The target is the arginine repressor from Bacillota, possibly a single domain of it: MMYTKKRRLEKILELIEKQNIQTQDELVTYLNEAGYNVTQATVSRDIKNLRLVKVALDNNVFVYARSEQTNQKNFDEKLREVFSSSVISINPAGNIIVVKTISGAAQAAASAIDKAGFREIVGSIAGDDTIMIVTKTEKHSEYVCSKLSEMRS

The starting design is a minibinder of 93 residues: PTPAERQLHREVAVASVEILLRLADDGAPFSEIEELADEVANHLEDVLDEGGVSERYAETAVATVALLDRVNNRGTMTPAQVAELREYLAQLQ

A model of the two together, with the target as the first chain:
Amino acid sequence: MMYTKKRRLEKILELIEKQNIQTQDELVTYLNEAGYNVTQATVSRDIKNLRLVKVALDNNVFVYARSEQTNQKNFDEKLREVFSSSVISINPAGNIIVVKTISGAAQAAASAIDKAGFREIVGSIAGDDTIMIVTKTEKHSEYVCSKLSEMRS
Amino acid sequence: PTPAERQLHREVAVASVEILLRLADDGAPFSEIEELADEVANHLEDVLDEGGVSERYAETAVATVALLDRVNNRGTMTPAQVAELREYLAQLQ
Repeated sequence: MMYTKKRRLEKILELIEKQNIQTQDELVTYLNEAGYNVTQATVSRDIKNLRLVKVALDNNVFVYARSEQTNQKNFDEKLREVFSSSVISINPAGNIIVVKTISGAAQAAASAIDKAGFREIVGSIAGDDTIMIVTKTEKHSEYVCSKLSEMRS
Repeated sequence: PTPAERQLHREVAVASVEILLRLADDGAPFSEIEELADEVANHLEDVLDEGGVSERYAETAVATVALLDRVNNRGTMTPAQVAELREYLAQLQ
């Protein structure tokens, strides 16, 4: 069985949606039954990474559940790290945004931007040190440019 | 991730193992060792998910994560485990 962190995290999310899981030991049990070969330390780390919370059910039972802000917060932190380490400038040109990066970093920065899920972006192309981002309108370009600039600082 | 991004992630993982060994050698409180061991495991697992490493590197990374999980599950890191981690570091470089 291929061991991957991503598959294990996806399984945890599936389990907490389909089962009323109250303890870390229950997660360990279910994951090991599914073949993931985990310890309580592994699951404790996964709970932190997923930012799971305990919520009350009727009858005063507390179960693990997703935080609605988990994915956005983790992405915002990752995006800031990429931009603080690699992006030199972000400039709009009509409905196009030109992002300059240090040599060799454009693909990494473009991947981060794509994963941000900006609806305003039609597409992008990345070279070695330059990303060209296309939006539908100049207003969209200005909006995306301002958001990327905020994330960099 | 791009090839450059994967290389950066590998370098971060190796550096985090080096720092963990420094903490163990310096007699740092276990709470600090536990926290960094979690971060090291996260870095190594991210590298494993991204791929692009040799089979030997991947096997060593898996063994390292397993070692760190045992350390954190037991609440102690023994001299034998420090030596084992040092051997794994050499293989990850």

The starting site is rich in positive charge, and the binder meets it with acidic side chains. On the binder's second helix, D38 forms salt bridges with target R45 and K48, E45 with target R8 and R45, and D46 with target K5. Binder A41 rests against target R45, while N42 and D49 supply hydrogen bonds. From the third helix, binder D69 reaches target T42 and R45. All the structures and binding outcomes here are computed, not measured.

Introduced into this binder, D to Q at position 49 is a predicted setback for binding. Binder D49 lies against target K5 and hydrogen bonds to the backbone of K5 and K6, at the start of a helix, where negative charge is generally welcome. Glutamine is longer and neutral, which may be why the mutant cannot be placed reliably on the target.

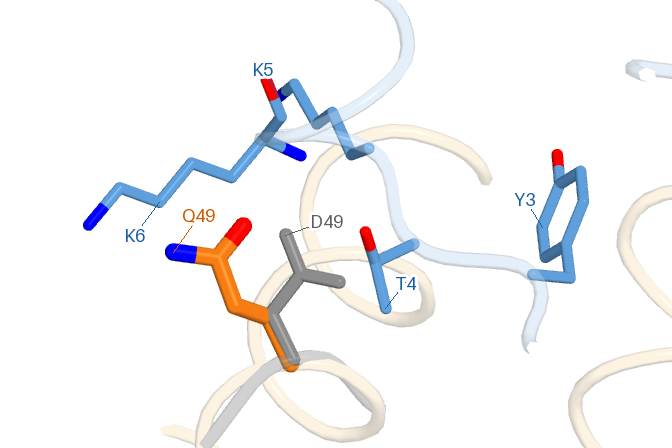
D to Q at position 49, overlaid on the earlier pose near target Y3, T4, K5 and K6, with the old side chain gray, the new one orange and target residues blue. Each close-up shows one of several predicted models, with close polar atoms joined by dashes; the text goes by what most predictions agree on, which may be fewer bonds.

When it comes to A to G at position 41 with N to D at position 42, predicted binding gets worse. Both original residues touch target R45, and N42 hydrogen bonds to target K5 and N49. The mutant's pose is uncertain. Glycine may loosen the helix, and aspartate gives up a hydrogen bond donor, so either could be responsible.

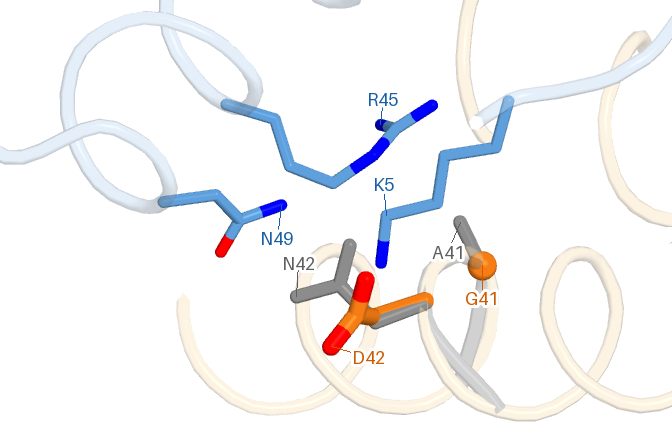
A to G at position 41 and N to D at position 42, overlaid on the earlier pose near target K5, R45 and N49.

With N to Y at position 42, the binder likely ranks below the best design so far. No dependable pose emerges, but a bulky ring probably cannot reproduce the small amide's hydrogen bonds to target K5 and N49.

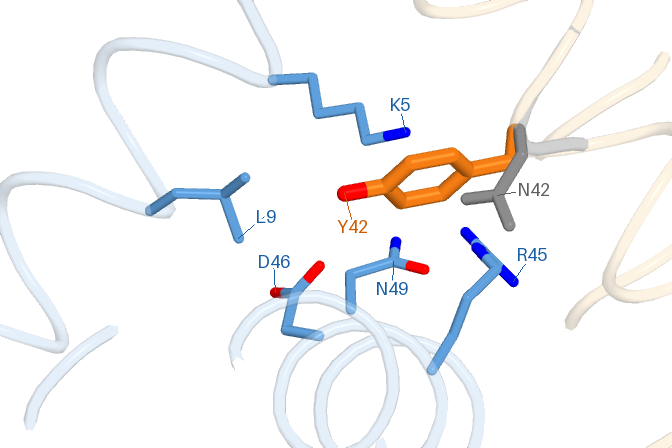
N to Y at position 42, overlaid on the earlier pose near target K5, R45 and N49.

Changing D to E at position 49 sets predicted binding back and leaves the pose unresolved. The charge survives, so charge alone seems insufficient. One extra methylene may carry the carboxylate past the backbone of target K5 and K6.

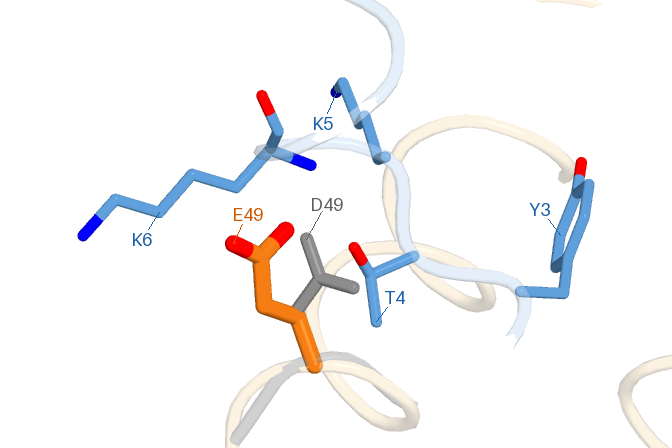
D to E at position 49, overlaid on the earlier pose near target Y3 through K6.

As for A to Y at position 41, modelled binding weakens. Alanine fits against target R45, an arginine that several binder acids also engage. Tyrosine could crowd that arrangement, though there is no trustworthy pose to confirm it.

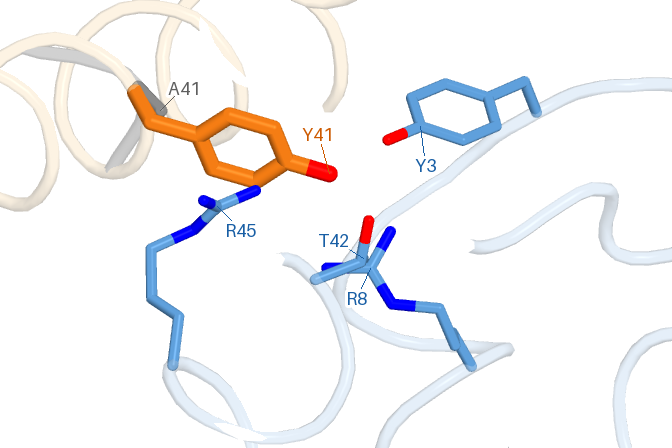
A to Y at position 41, overlaid on the earlier pose near target Y3, R8, T42 and R45.

With N to D at position 73, the binder is predicted to rank far above the best design so far. On the third helix, asparagine only grazes target T39, Q40 and A41. Aspartate hydrogen bonds to target T39 and the backbone of target A41, and as the pose shifts, binder D69 also settles against that alanine. Another target helix begins here, which probably favors the charged side chain. This mutation is carried forward.

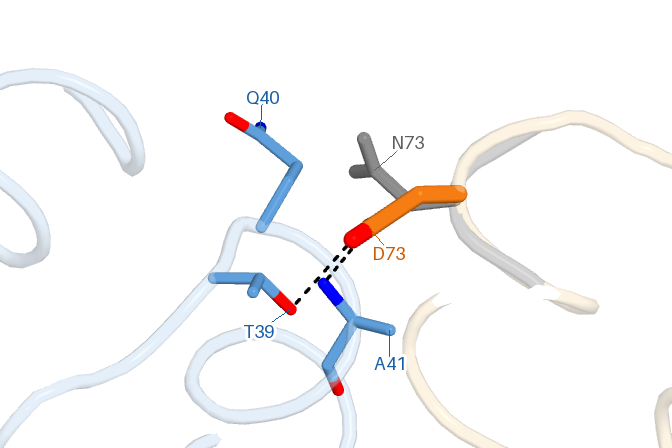
N to D at position 73 near target T39, Q40 and A41, with the old binder overlaid on the new pose.

Introduced together, V to A at position 17 and E to D at position 35 are neutral for predicted binding. The pose shifts, but neither position holds a lasting contact with the target before or after. The pair is not kept.

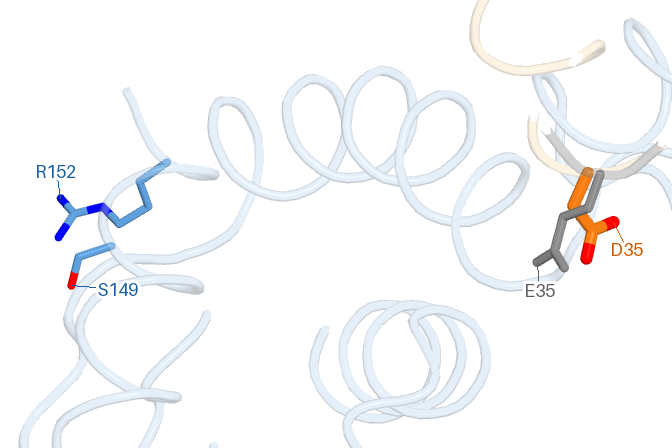
E to D at position 35, shown with target S149 and R152.

When it comes to A to Q at position 41 with D to S at position 49, computed binding gets far worse. The original residues lie against target R45 and K5, with D49 bonded to the backbone of target K6, whereas the mutant finds no convincing placement. Crowding at 41 and lost charge at 49 are both plausible causes.

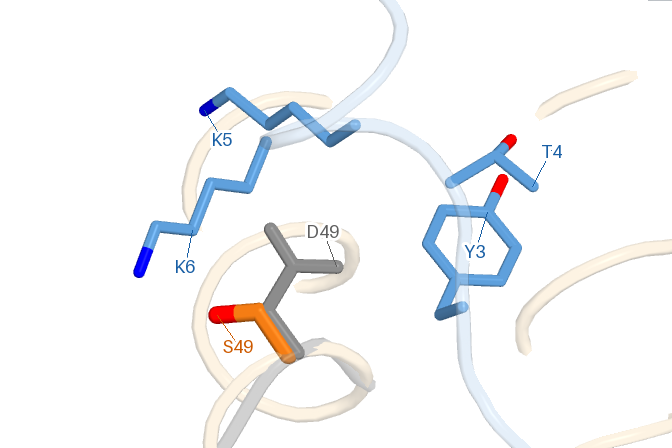
D to S at position 49, overlaid on the earlier pose near target Y3 through K6.

With E to A at position 39 and D to E at position 73, the binder likely ranks far below the best design so far. Position 39 has no stable contact either way, but E73 merely brushes target T39 and A41, where aspartate makes hydrogen bonds. In the shifted pose, binder D38 loses its salt bridge to target R45, and binder N42 switches its hydrogen bond from target K5 to R45. Glutamate may be too long for position 73.

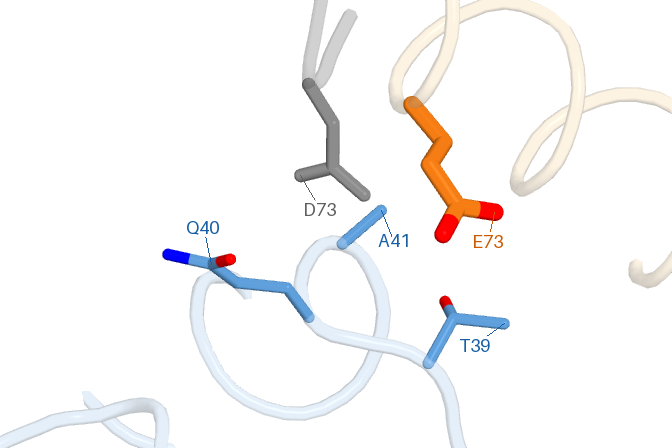
D to E at position 73, shown with target T39, Q40 and A41.

Changing I to R at position 19 and E to A at position 39 is predicted to be neutral, and neither is kept. The pose moves, with neither position steadily engaging the target before or after. Since A39 is tolerated here, suspicion for the previous loss falls mainly on E73.

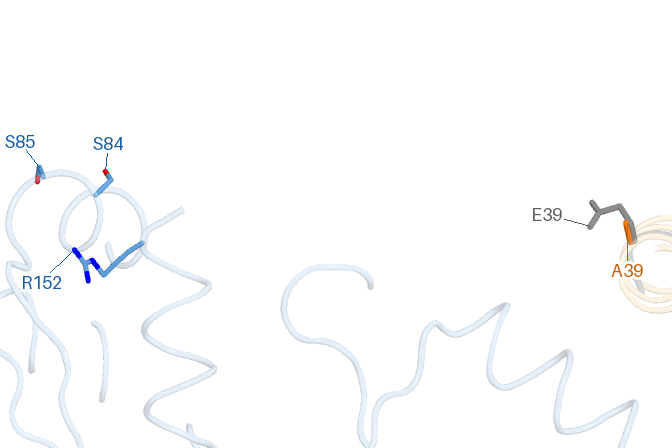
E to A at position 39, shown with target S84, S85 and R152.

For E to L at position 45, expected binding drops steeply. Binder E45 lies along target K5 and bridges target R8 and R45. Leucine cannot pair with either arginine, a likely reason the mutant has no well-defined pose.

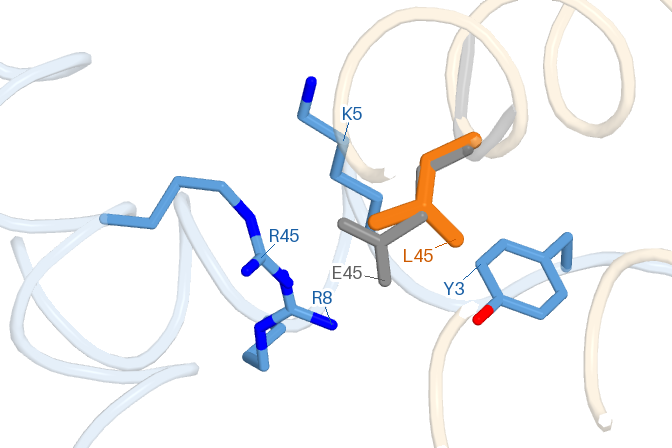
E to L at position 45, overlaid on the earlier pose near target Y3, K5, R8 and R45.

With E to D at position 35 and L to E at position 36, the binder likely ranks far above the best design so far. Neither old residue has a steady partner. Now E36 forms a salt bridge with target K136, while D35 skims target K48 and R119. The pose shifts, bringing L8 on the binder's first helix against target E142 and Y143, although binder E5 ends up near the like-charged target E150. The new bridge and broader interface plausibly explain the gain, but neither mutation is tested alone. Both are carried forward alongside D73.

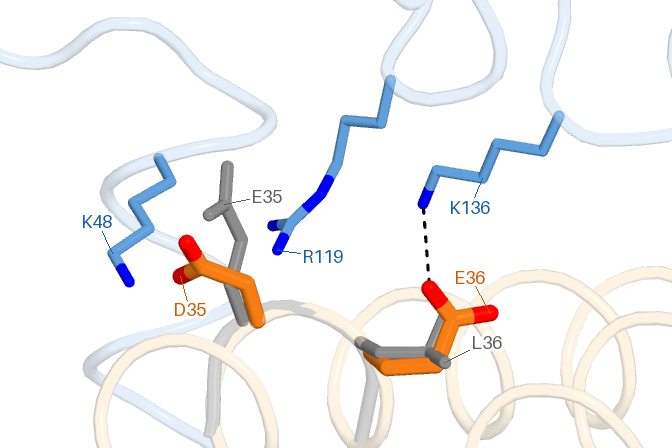
E to D at position 35 and L to E at position 36 near target K48, R119 and K136, with the old binder overlaid on the new pose.

Introduced into this design, E to N at position 39 and D to W at position 49 are a large predicted setback. Binder N39 still touches target R119 but gives up the salt bridge to target K136. Tryptophan leans on target T4 and K6 without aspartate's backbone hydrogen bonds. Binder L8 and H43 also lose packing against target Y143 and E120, respectively. Bulk seems a poor substitute for polar contacts, though either mutation may contribute.

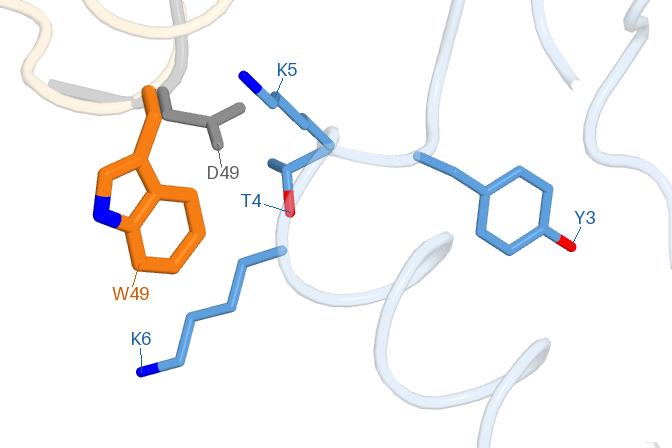
D to W at position 49, shown with target Y3 through K6.

When it comes to S to Q at position 16 with I to Q at position 19, modelled binding gets worse. Binder Q16 preserves serine's hydrogen bond to target H140, but Q19 loses isoleucine's packing against target K136 and T137. Binder L8, E11 and V12 shed contacts too, suggesting that the pair leaves the first helix less well seated, despite a new bridge from binder E50 to target K147.

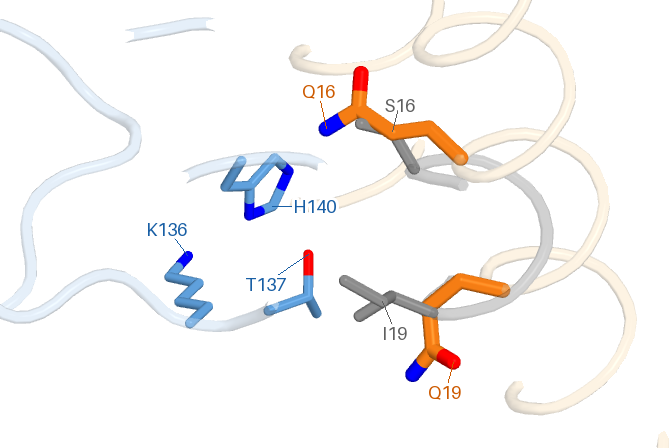
S to Q at position 16 and I to Q at position 19, shown with target K136, T137 and H140.

With E to D at position 39, the binder likely ranks alongside the best design so far. The shorter acid keeps the salt bridge to target K136, adds one to target R119 and no longer sits close to target E120. These contacts look better and do not explain the unchanged result. Glutamate stays.

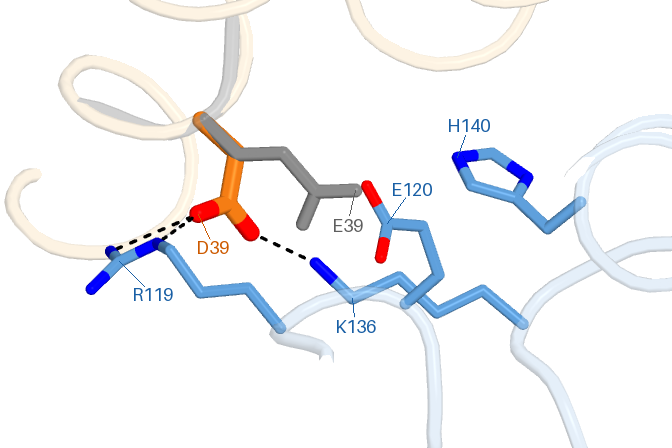
E to D at position 39, shown with target R119, E120, K136 and H140.

Changing A to E at position 15 and D to E at position 73 is a major setback for computed binding. Binder E15 hydrogen bonds to target H140, which alanine hardly reaches, but binder V12 and S16 lose their hold on that histidine, and E11 loses its bridge to target K139. Binder E73 bonds to the backbone of target Q40 and A41 but drops the bond to T39. Either disturbance could outweigh the contacts gained elsewhere.

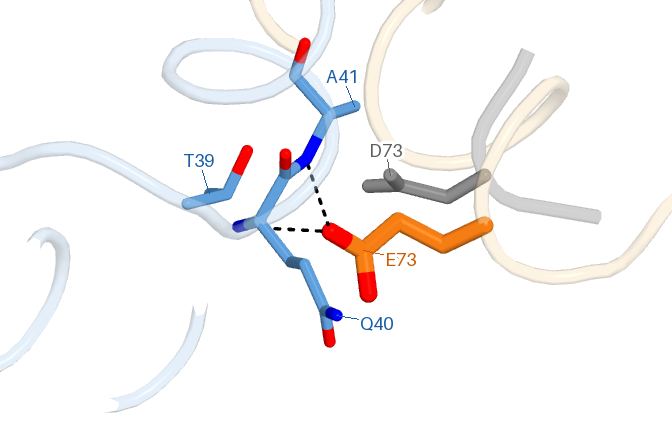
D to E at position 73, shown with target T39, Q40 and A41.

As for D to A at position 46 with D to S at position 49, predicted binding gets much worse. Binder D46 pairs with target K5, and D49 grips the adjacent backbone. Neither replacement keeps a stable contact, so this end of the interface probably loses its anchor.

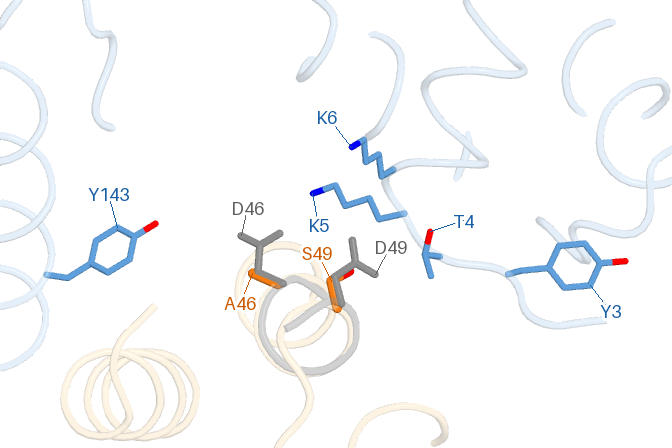
D to A at position 46 and D to S at position 49, shown with target Y3 through K6 and Y143.

With H to V at position 43, the binder likely ranks below the best design so far. Histidine hydrogen bonds to target E120 and nestles against it and Y143, while valine only brushes target K78. The binder repositions, its first helix moving from target E142 and Y143 toward F75, L79 and Q107. The polar ring therefore seems to help set the orientation.

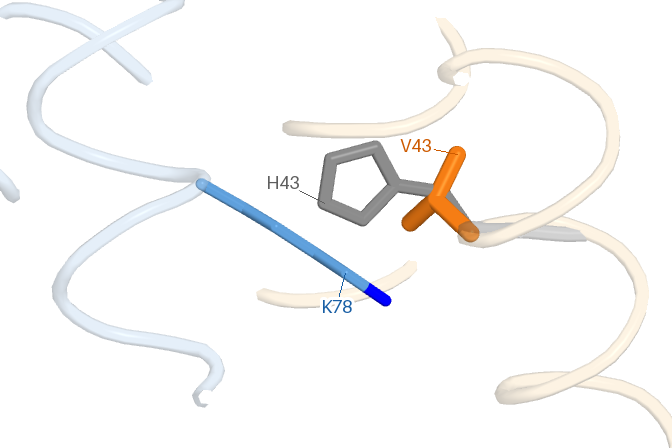
H to V at position 43 near target K78, with the old binder overlaid on the new pose.

The best design overall carries E to D at position 35, L to E at position 36 and N to D at position 73. It has a confidently modelled interface and is predicted to bind far better than the start: PTPAERQLHREVAVASVEILLRLADDGAPFSEIEDEADEVANHLEDVLDEGGVSERYAETAVATVALLDRVNDRGTMTPAQVAELREYLAQLQ

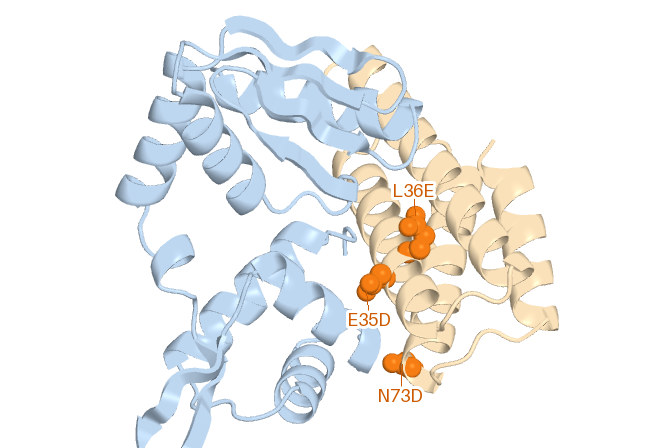
The final complex, with the target pale blue, the binder pale orange and side chains that differ from the start as orange spheres.

For this target, the predictions favor an acidic binder with precisely sized side chains. Aspartate suits binder positions 49 and 73, each facing the start of a target helix, and even glutamate is a poor stand-in. Binder D38, E45, D46 and D69 complement the basic patch of target K5, R8, R45 and K48, with a small alanine at 41 and an asparagine at 42 among them.

On the second patch, the predictions favor an acid at binder position 36 toward target K136, tested together with D35, and either acid at 39. They also favor histidine at 43 and a first helix that lays L8, V12 and I19 against the target while S16 bonds to target H140. They argue against bulk at binder positions 41 and 42, removing the charge at 45 or 49, lengthening the aspartates at 49 and 73, and mutations that unseat the first helix.